Scientist: The target is a bacterial KTSC domain-containing protein: MSDTYIIEVSSQAAGIVVRDPGGYRFFAASHRFNPMEGQLFRNAREAERAAFQFAQGIQAVVTP

The starting design is a helical minibinder of 82 residues: MSKKERRNTERLVKVLKELIENVKENKKTAKKALKLAKANKEEMDPKEYKAYVKYLKAYIKKMKRSIKIRKKFLKDTEALLQ

Structure prediction before any mutation:
């Protein structure tokens, strides 16, 4: 229960992270974030930072 | 439970539903890719065909398991709101 965190980017759900033996594992809530599926992070804060950076990379590529 | 805890739980329910729908769509896409590969079998290198089909079948199986696990978590989470 306390081992699951919602990861948001710009007030939108990117996914969740769930505690497993290797750390916090990311599960994508939308197709946009599928490339992050299964990645391990030390904690929810690191996952949130990675999701934010990932979203900025996608937005930069799509703009213009 | 507190008002804050209830709001957080309701938010998790919403996100879990979105996550489950995403996994279902990924599974559907992989099933379509599998059908296409089988239809084009004779145009593919036999070794590459075999590896690709094996990969797709394994991926679909992983998505099925993920849906089951996430649906159970969703039900348990929804039970907290009763």

Where do they meet?

Colleague: The binder's first helix lies across the target's strand residues I6, A13, I16, F27 and A28, reaching loop residues A29 and S30 and helical H31 and N34. Its second helix touches the target's T4. All structures and binding effects here are computed, not measured.

Scientist: Each candidate mutates the template, the best design so far. V15, in the binder's first helix, rests on the target's I6 and A13. Does V15Y favour or disfavour binding?

Colleague: It is predicted to disfavour binding strongly. No reliable bound arrangement emerges, probably because tyrosine is too bulky for the space valine fills.

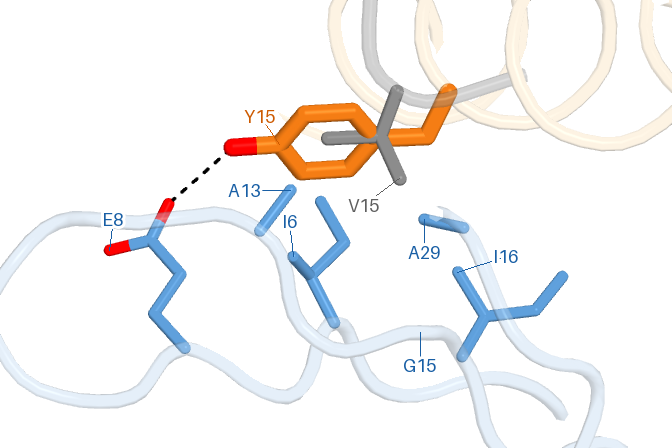
V15Y near the target's I6, A13 and I16, with the old side chain gray, the new one orange and target residues blue. Here and below, any dashes link polar atoms that lie close in one sampled model; some don't hold up in repeat predictions, and the text doesn't count them.

Scientist: F73, in the binder's second helix, lies against the target's T4. Does F73M reduce the hold?

Colleague: No, the predicted hold becomes firmer. Methionine keeps T4 and also reaches the target's I16, perhaps because a flexible chain settles where a rigid ring cannot. F73M joins the template.

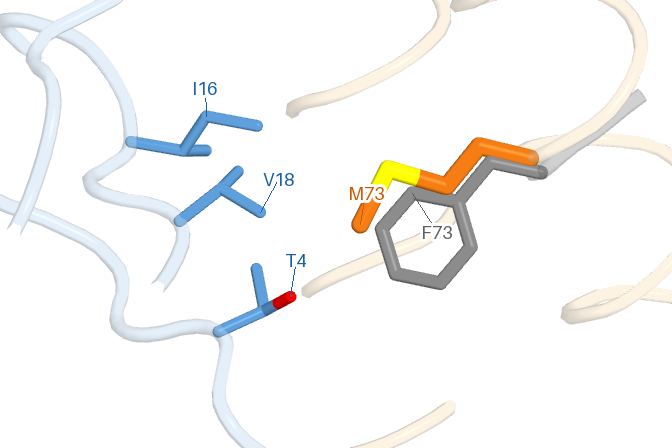
F73M with the target's T4, I16 and V18.

Scientist: T9, in the binder's first helix, has no stable contact with the target. How does T9A compare with the template?

Colleague: It is predicted to outperform it, and is carried forward. Alanine makes no stable contact either, so the interface doesn't explain the gain. Its greater preference for helices may help.

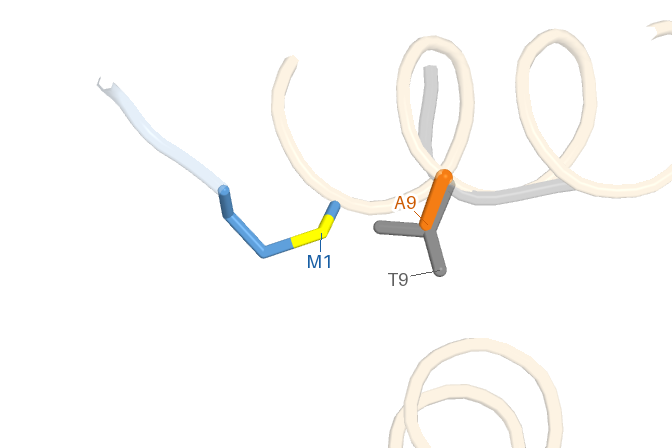
T9A with the target's M1.

Scientist: The binder's N22, in the first helix, hydrogen-bonds to the target's N34 and the backbone of A28, S30 and H31, and nestles against A29 and S30. Does N22L make a better binder?

Colleague: No, a far worse one in the prediction, with no dependable placement on the target. Leucine is similar in size, but its side chain cannot hydrogen-bond, which likely leaves those polar groups without a partner.

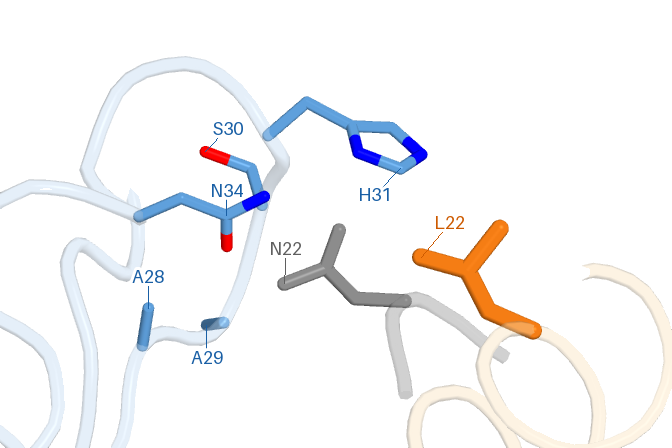
N22L with the target's A28, A29, S30, H31 and N34.

Scientist: N8, early in the binder's first helix, only grazes the target's I6. Comment on whether N8F favours binding.

Colleague: It is predicted to make little difference, so N8 stays. The ring does settle on I6, but extra contact at this edge apparently adds little.

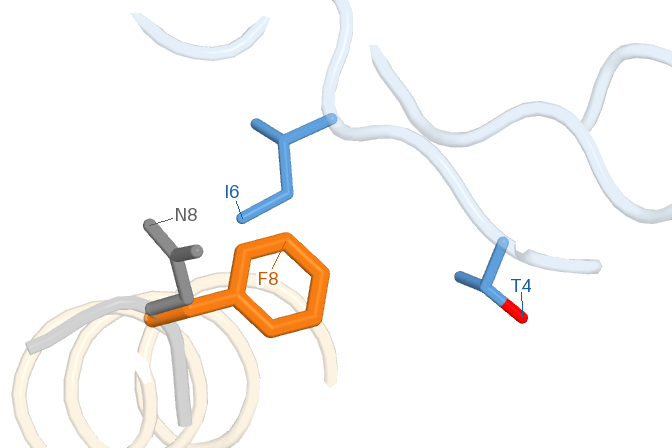
N8F with the target's T4 and I6.

Scientist: A turn along, the binder's R11 leans on the target's I6 and forms a salt bridge with its E8. Does R11V loosen the hold?

Colleague: Yes, the predicted hold is reduced. Valine still touches I6 but cannot pair with E8, and the lost salt bridge is the likely cost.

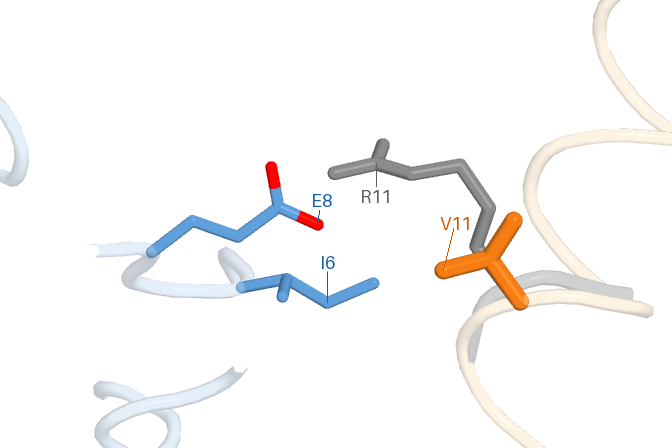
R11V with the target's I6 and E8.

Scientist: Return to the binder's V15, on the target's I6 and A13. Evaluate V15W against the template.

Colleague: It is predicted to fall far short, with no well-defined complex. Tryptophan is larger even than tyrosine and probably keeps the helix from seating.

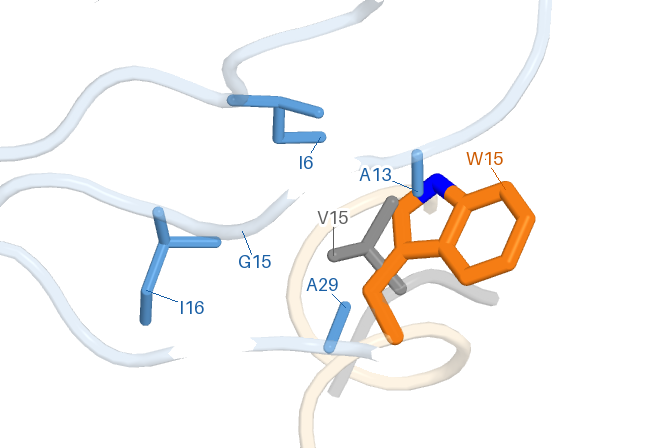
V15W with the target's I6, A13, G15 and I16.

Scientist: The binder's E18, in the first helix, just brushes the target's A13 and A29. Is E18G an improvement?

Colleague: No, it is predicted to be far worse. Glycine retains a faint contact with A29, and so small a change in contacts hardly explains the drop. Glycine's flexibility may destabilise the main binding helix.

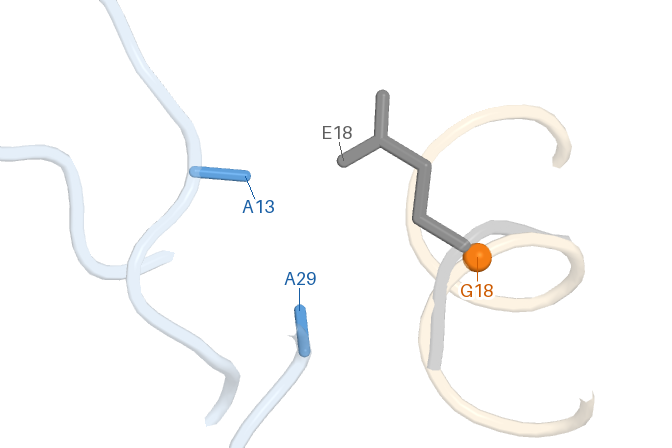
E18G with the target's A13 and A29.

Scientist: What does V15F do for binding, in place of the binder's valine on the target's I6 and A13?

Colleague: It heavily disfavours predicted binding, again leaving the binder's position uncertain. Phenylalanine lacks the polar groups of tyrosine and tryptophan, so bulk looks like the shared problem.

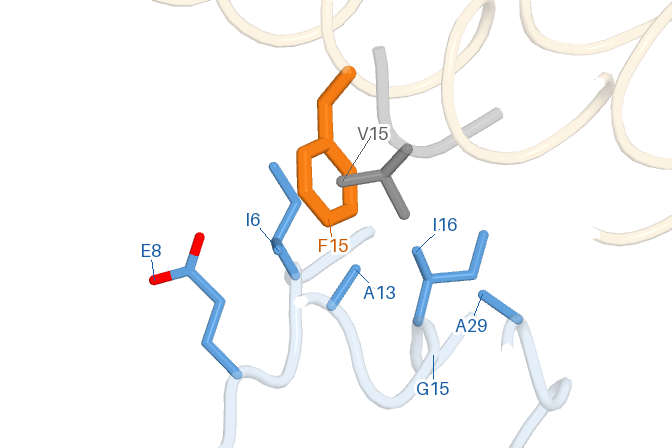
V15F with the target's I6, A13, G15 and I16.

Scientist: L12, in the binder's first helix, sits against the target's T4 and I6. Does L12F weaken the hold?

Colleague: Yes, the modelled hold is weaker. The ring keeps both contacts and adds the target's M1, so the contacts alone don't explain it. Leucine's shape may simply fit better.

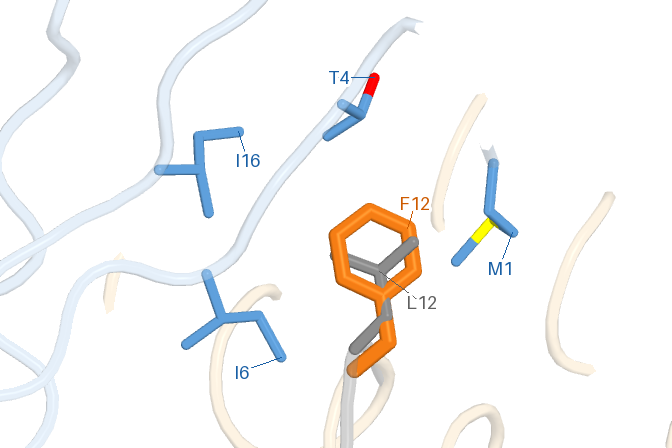
L12F with the target's M1, T4 and I6.

Scientist: L80, near the end of the binder's second helix, has no lasting target contact. How does L80E compare?

Colleague: It roughly matches the template in the prediction and is not kept. Glutamate finds no steady partner either, so its charge probably stays in solvent.

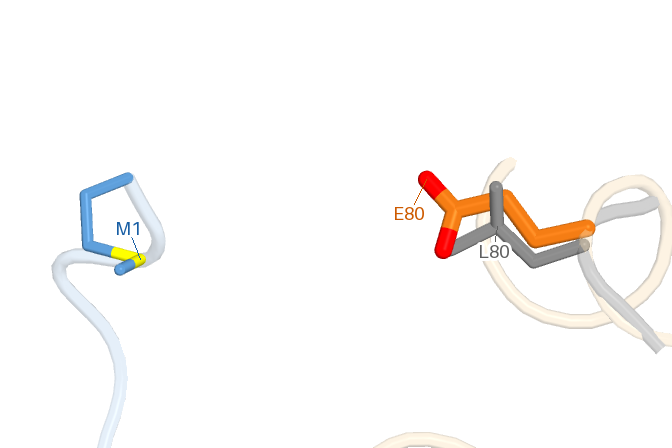
L80E with the target's M1.

Scientist: Does L80M, replacing that same unengaged leucine, make a better binder?

Colleague: No, it is predicted to be about the same, and leucine stays. Methionine reaches the target's M1, but a chain end is often mobile and may offer little grip.

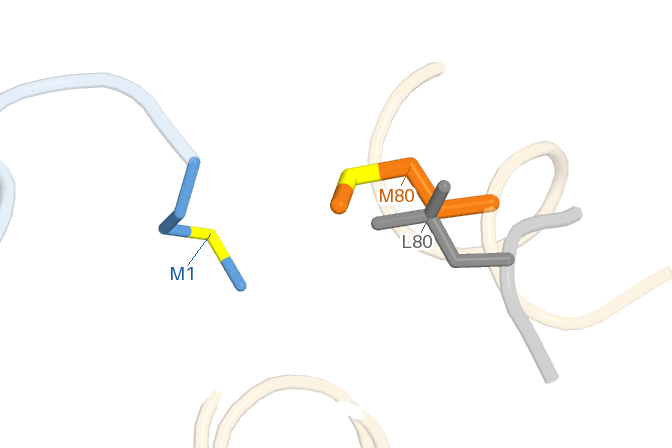
L80M with the target's M1.

Scientist: The binder's T77, also in the second helix, makes no consistent target contact. Does T77A favour or disfavour binding?

Colleague: It is predicted to disfavour binding sharply. Alanine makes no consistent contact either, so the interface offers no explanation. Threonine might support the binder's own packing, but that is conjecture.

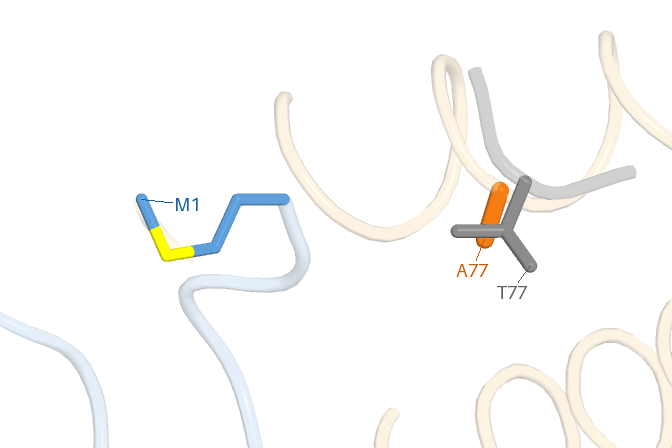
T77A with the target's M1.

Scientist: Back to the binder's N22, hydrogen-bonded to the target's N34 and the backbone around A28 to H31. Does N22T reduce the hold?

Colleague: Yes, the predicted hold is greatly reduced, and no credible docked position appears. Threonine is polar but shorter. Taken with leucine, this suggests the site needs both the reach and the hydrogen bonding of asparagine's amide.

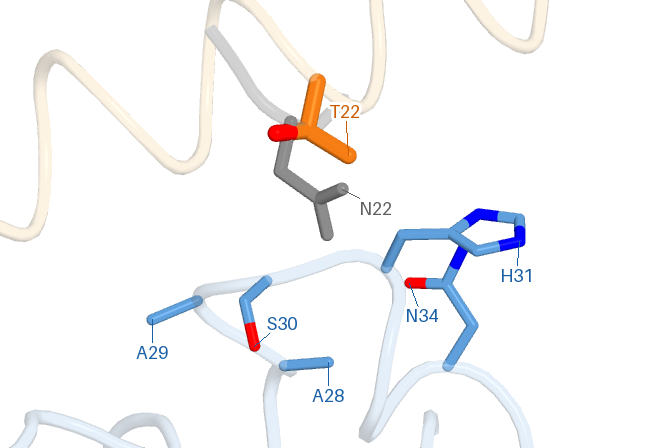
N22T with the target's A28, A29, S30, H31 and N34.

Scientist: Evaluate L80K, where the binder's leucine has no steady partner on the target.

Colleague: It is predicted to be about level with the template, which stays. Lysine makes no steady contact. With either charge or methionine tolerated, this position seems to matter little.

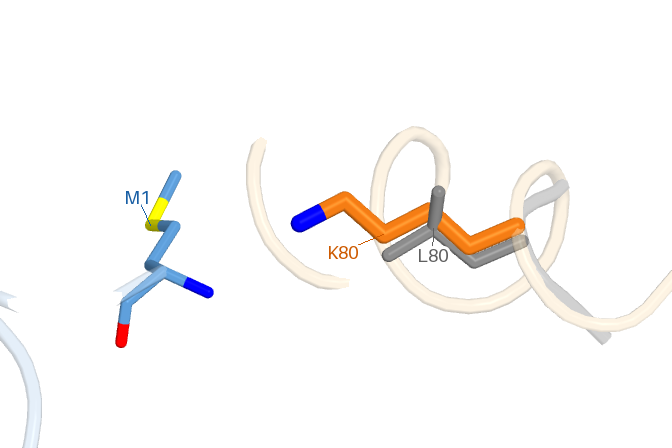
L80K with the target's M1.

Scientist: L19, in the binder's first helix, nests among the target's I16, F27, A28 and A29. Does L19R improve the binder?

Colleague: No, it is predicted to be much worse. Arginine still touches A28 and A29, and hydrogen-bonds to the A28 backbone and N34, but gives up I16 and F27. The binder's V15 loses I6, and its N22 loses A29 and the bond to A28. New contacts from the binder's R11, L12 and I69 to the target's E8, I16 and F27, respectively, don't compensate. Arginine likely abandons a hydrophobic patch and competes for N22's partners.

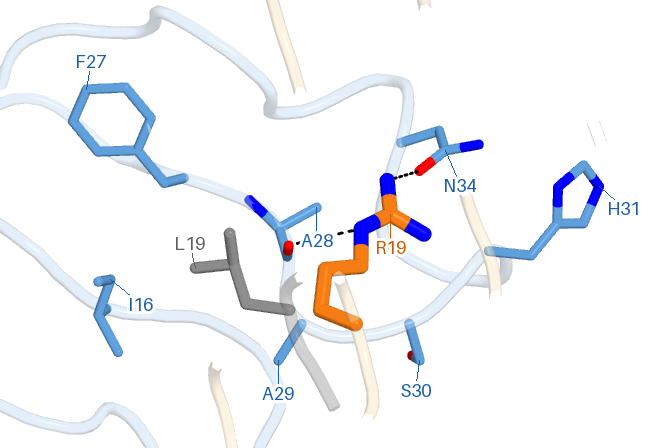
L19R with the target's I16, F27, A28, A29 and N34.

Scientist: K62, in the binder's second helix, has no persistent target contact. Comment on whether K62Y favours binding.

Colleague: It is predicted to favour binding and enters the template. Tyrosine lies against the target's loop residue E37 and hydrogen-bonds to it. Offering both a ring and a hydroxyl probably lets it extend the interface.

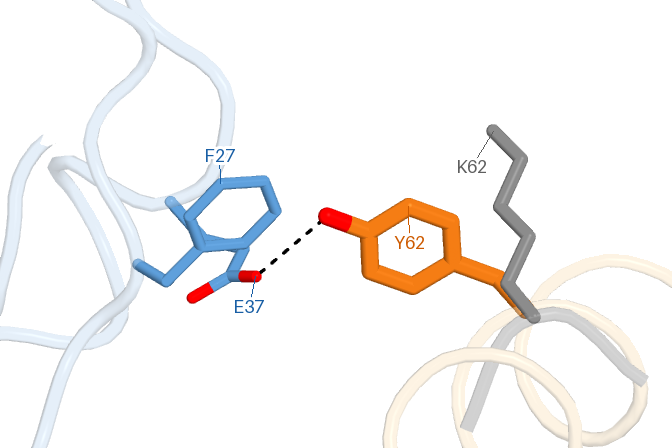
K62Y with the target's F27 and E37.

Scientist: Which design is best overall?

Colleague: The one combining F73M, T9A and K62Y, predicted to be far better than the start, with a confidently modelled interface: MSKKERRNAERLVKVLKELIENVKENKKTAKKALKLAKANKEEMDPKEYKAYVKYLKAYIKYMKRSIKIRKKMLKDTEALLQ

Its first helix keeps the original contacts, with L12 also on the target's T4. In its second helix, Y62 meets the target's E37, R70 meets F27 and L80 meets M1. The binder's M73 no longer shows a steady contact, so the explanation for its gain remains tentative.

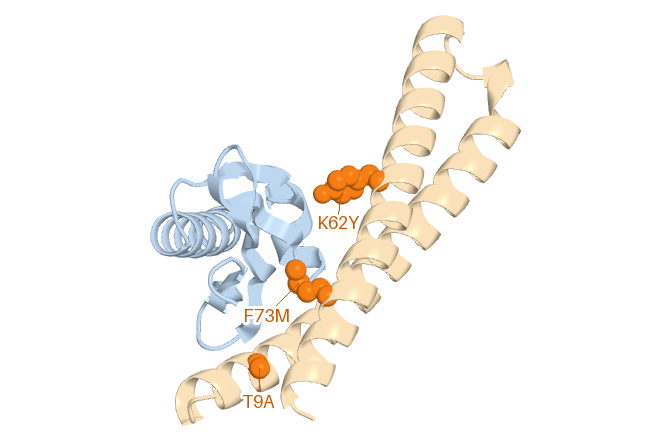
The final complex, with the target pale blue, the binder pale orange and side chains that differ from the start as orange spheres.

Scientist: So what does this target want from a binder?

Colleague: The predictions favour a first helix with modestly sized aliphatic side chains: L12 on the target's T4 and I6, V15 on I6 and A13, and L19 on I16, F27, A28 and A29. Polar anchors flank them, with the binder's R11 paired to the target's E8, and its N22 bonded to the target's backbone and N34. The binder's N26 also bonds to N34, though no candidate tests it. They also favour alanine at binder position 9, methionine at 73 and tyrosine at 62, facing the target's E37, while position 80 is permissive. They argue against aromatics at 12 and especially 15, arginine at 19, glycine at 18, alanine at 77, and giving up the salt bridge at 11 or the amide at 22.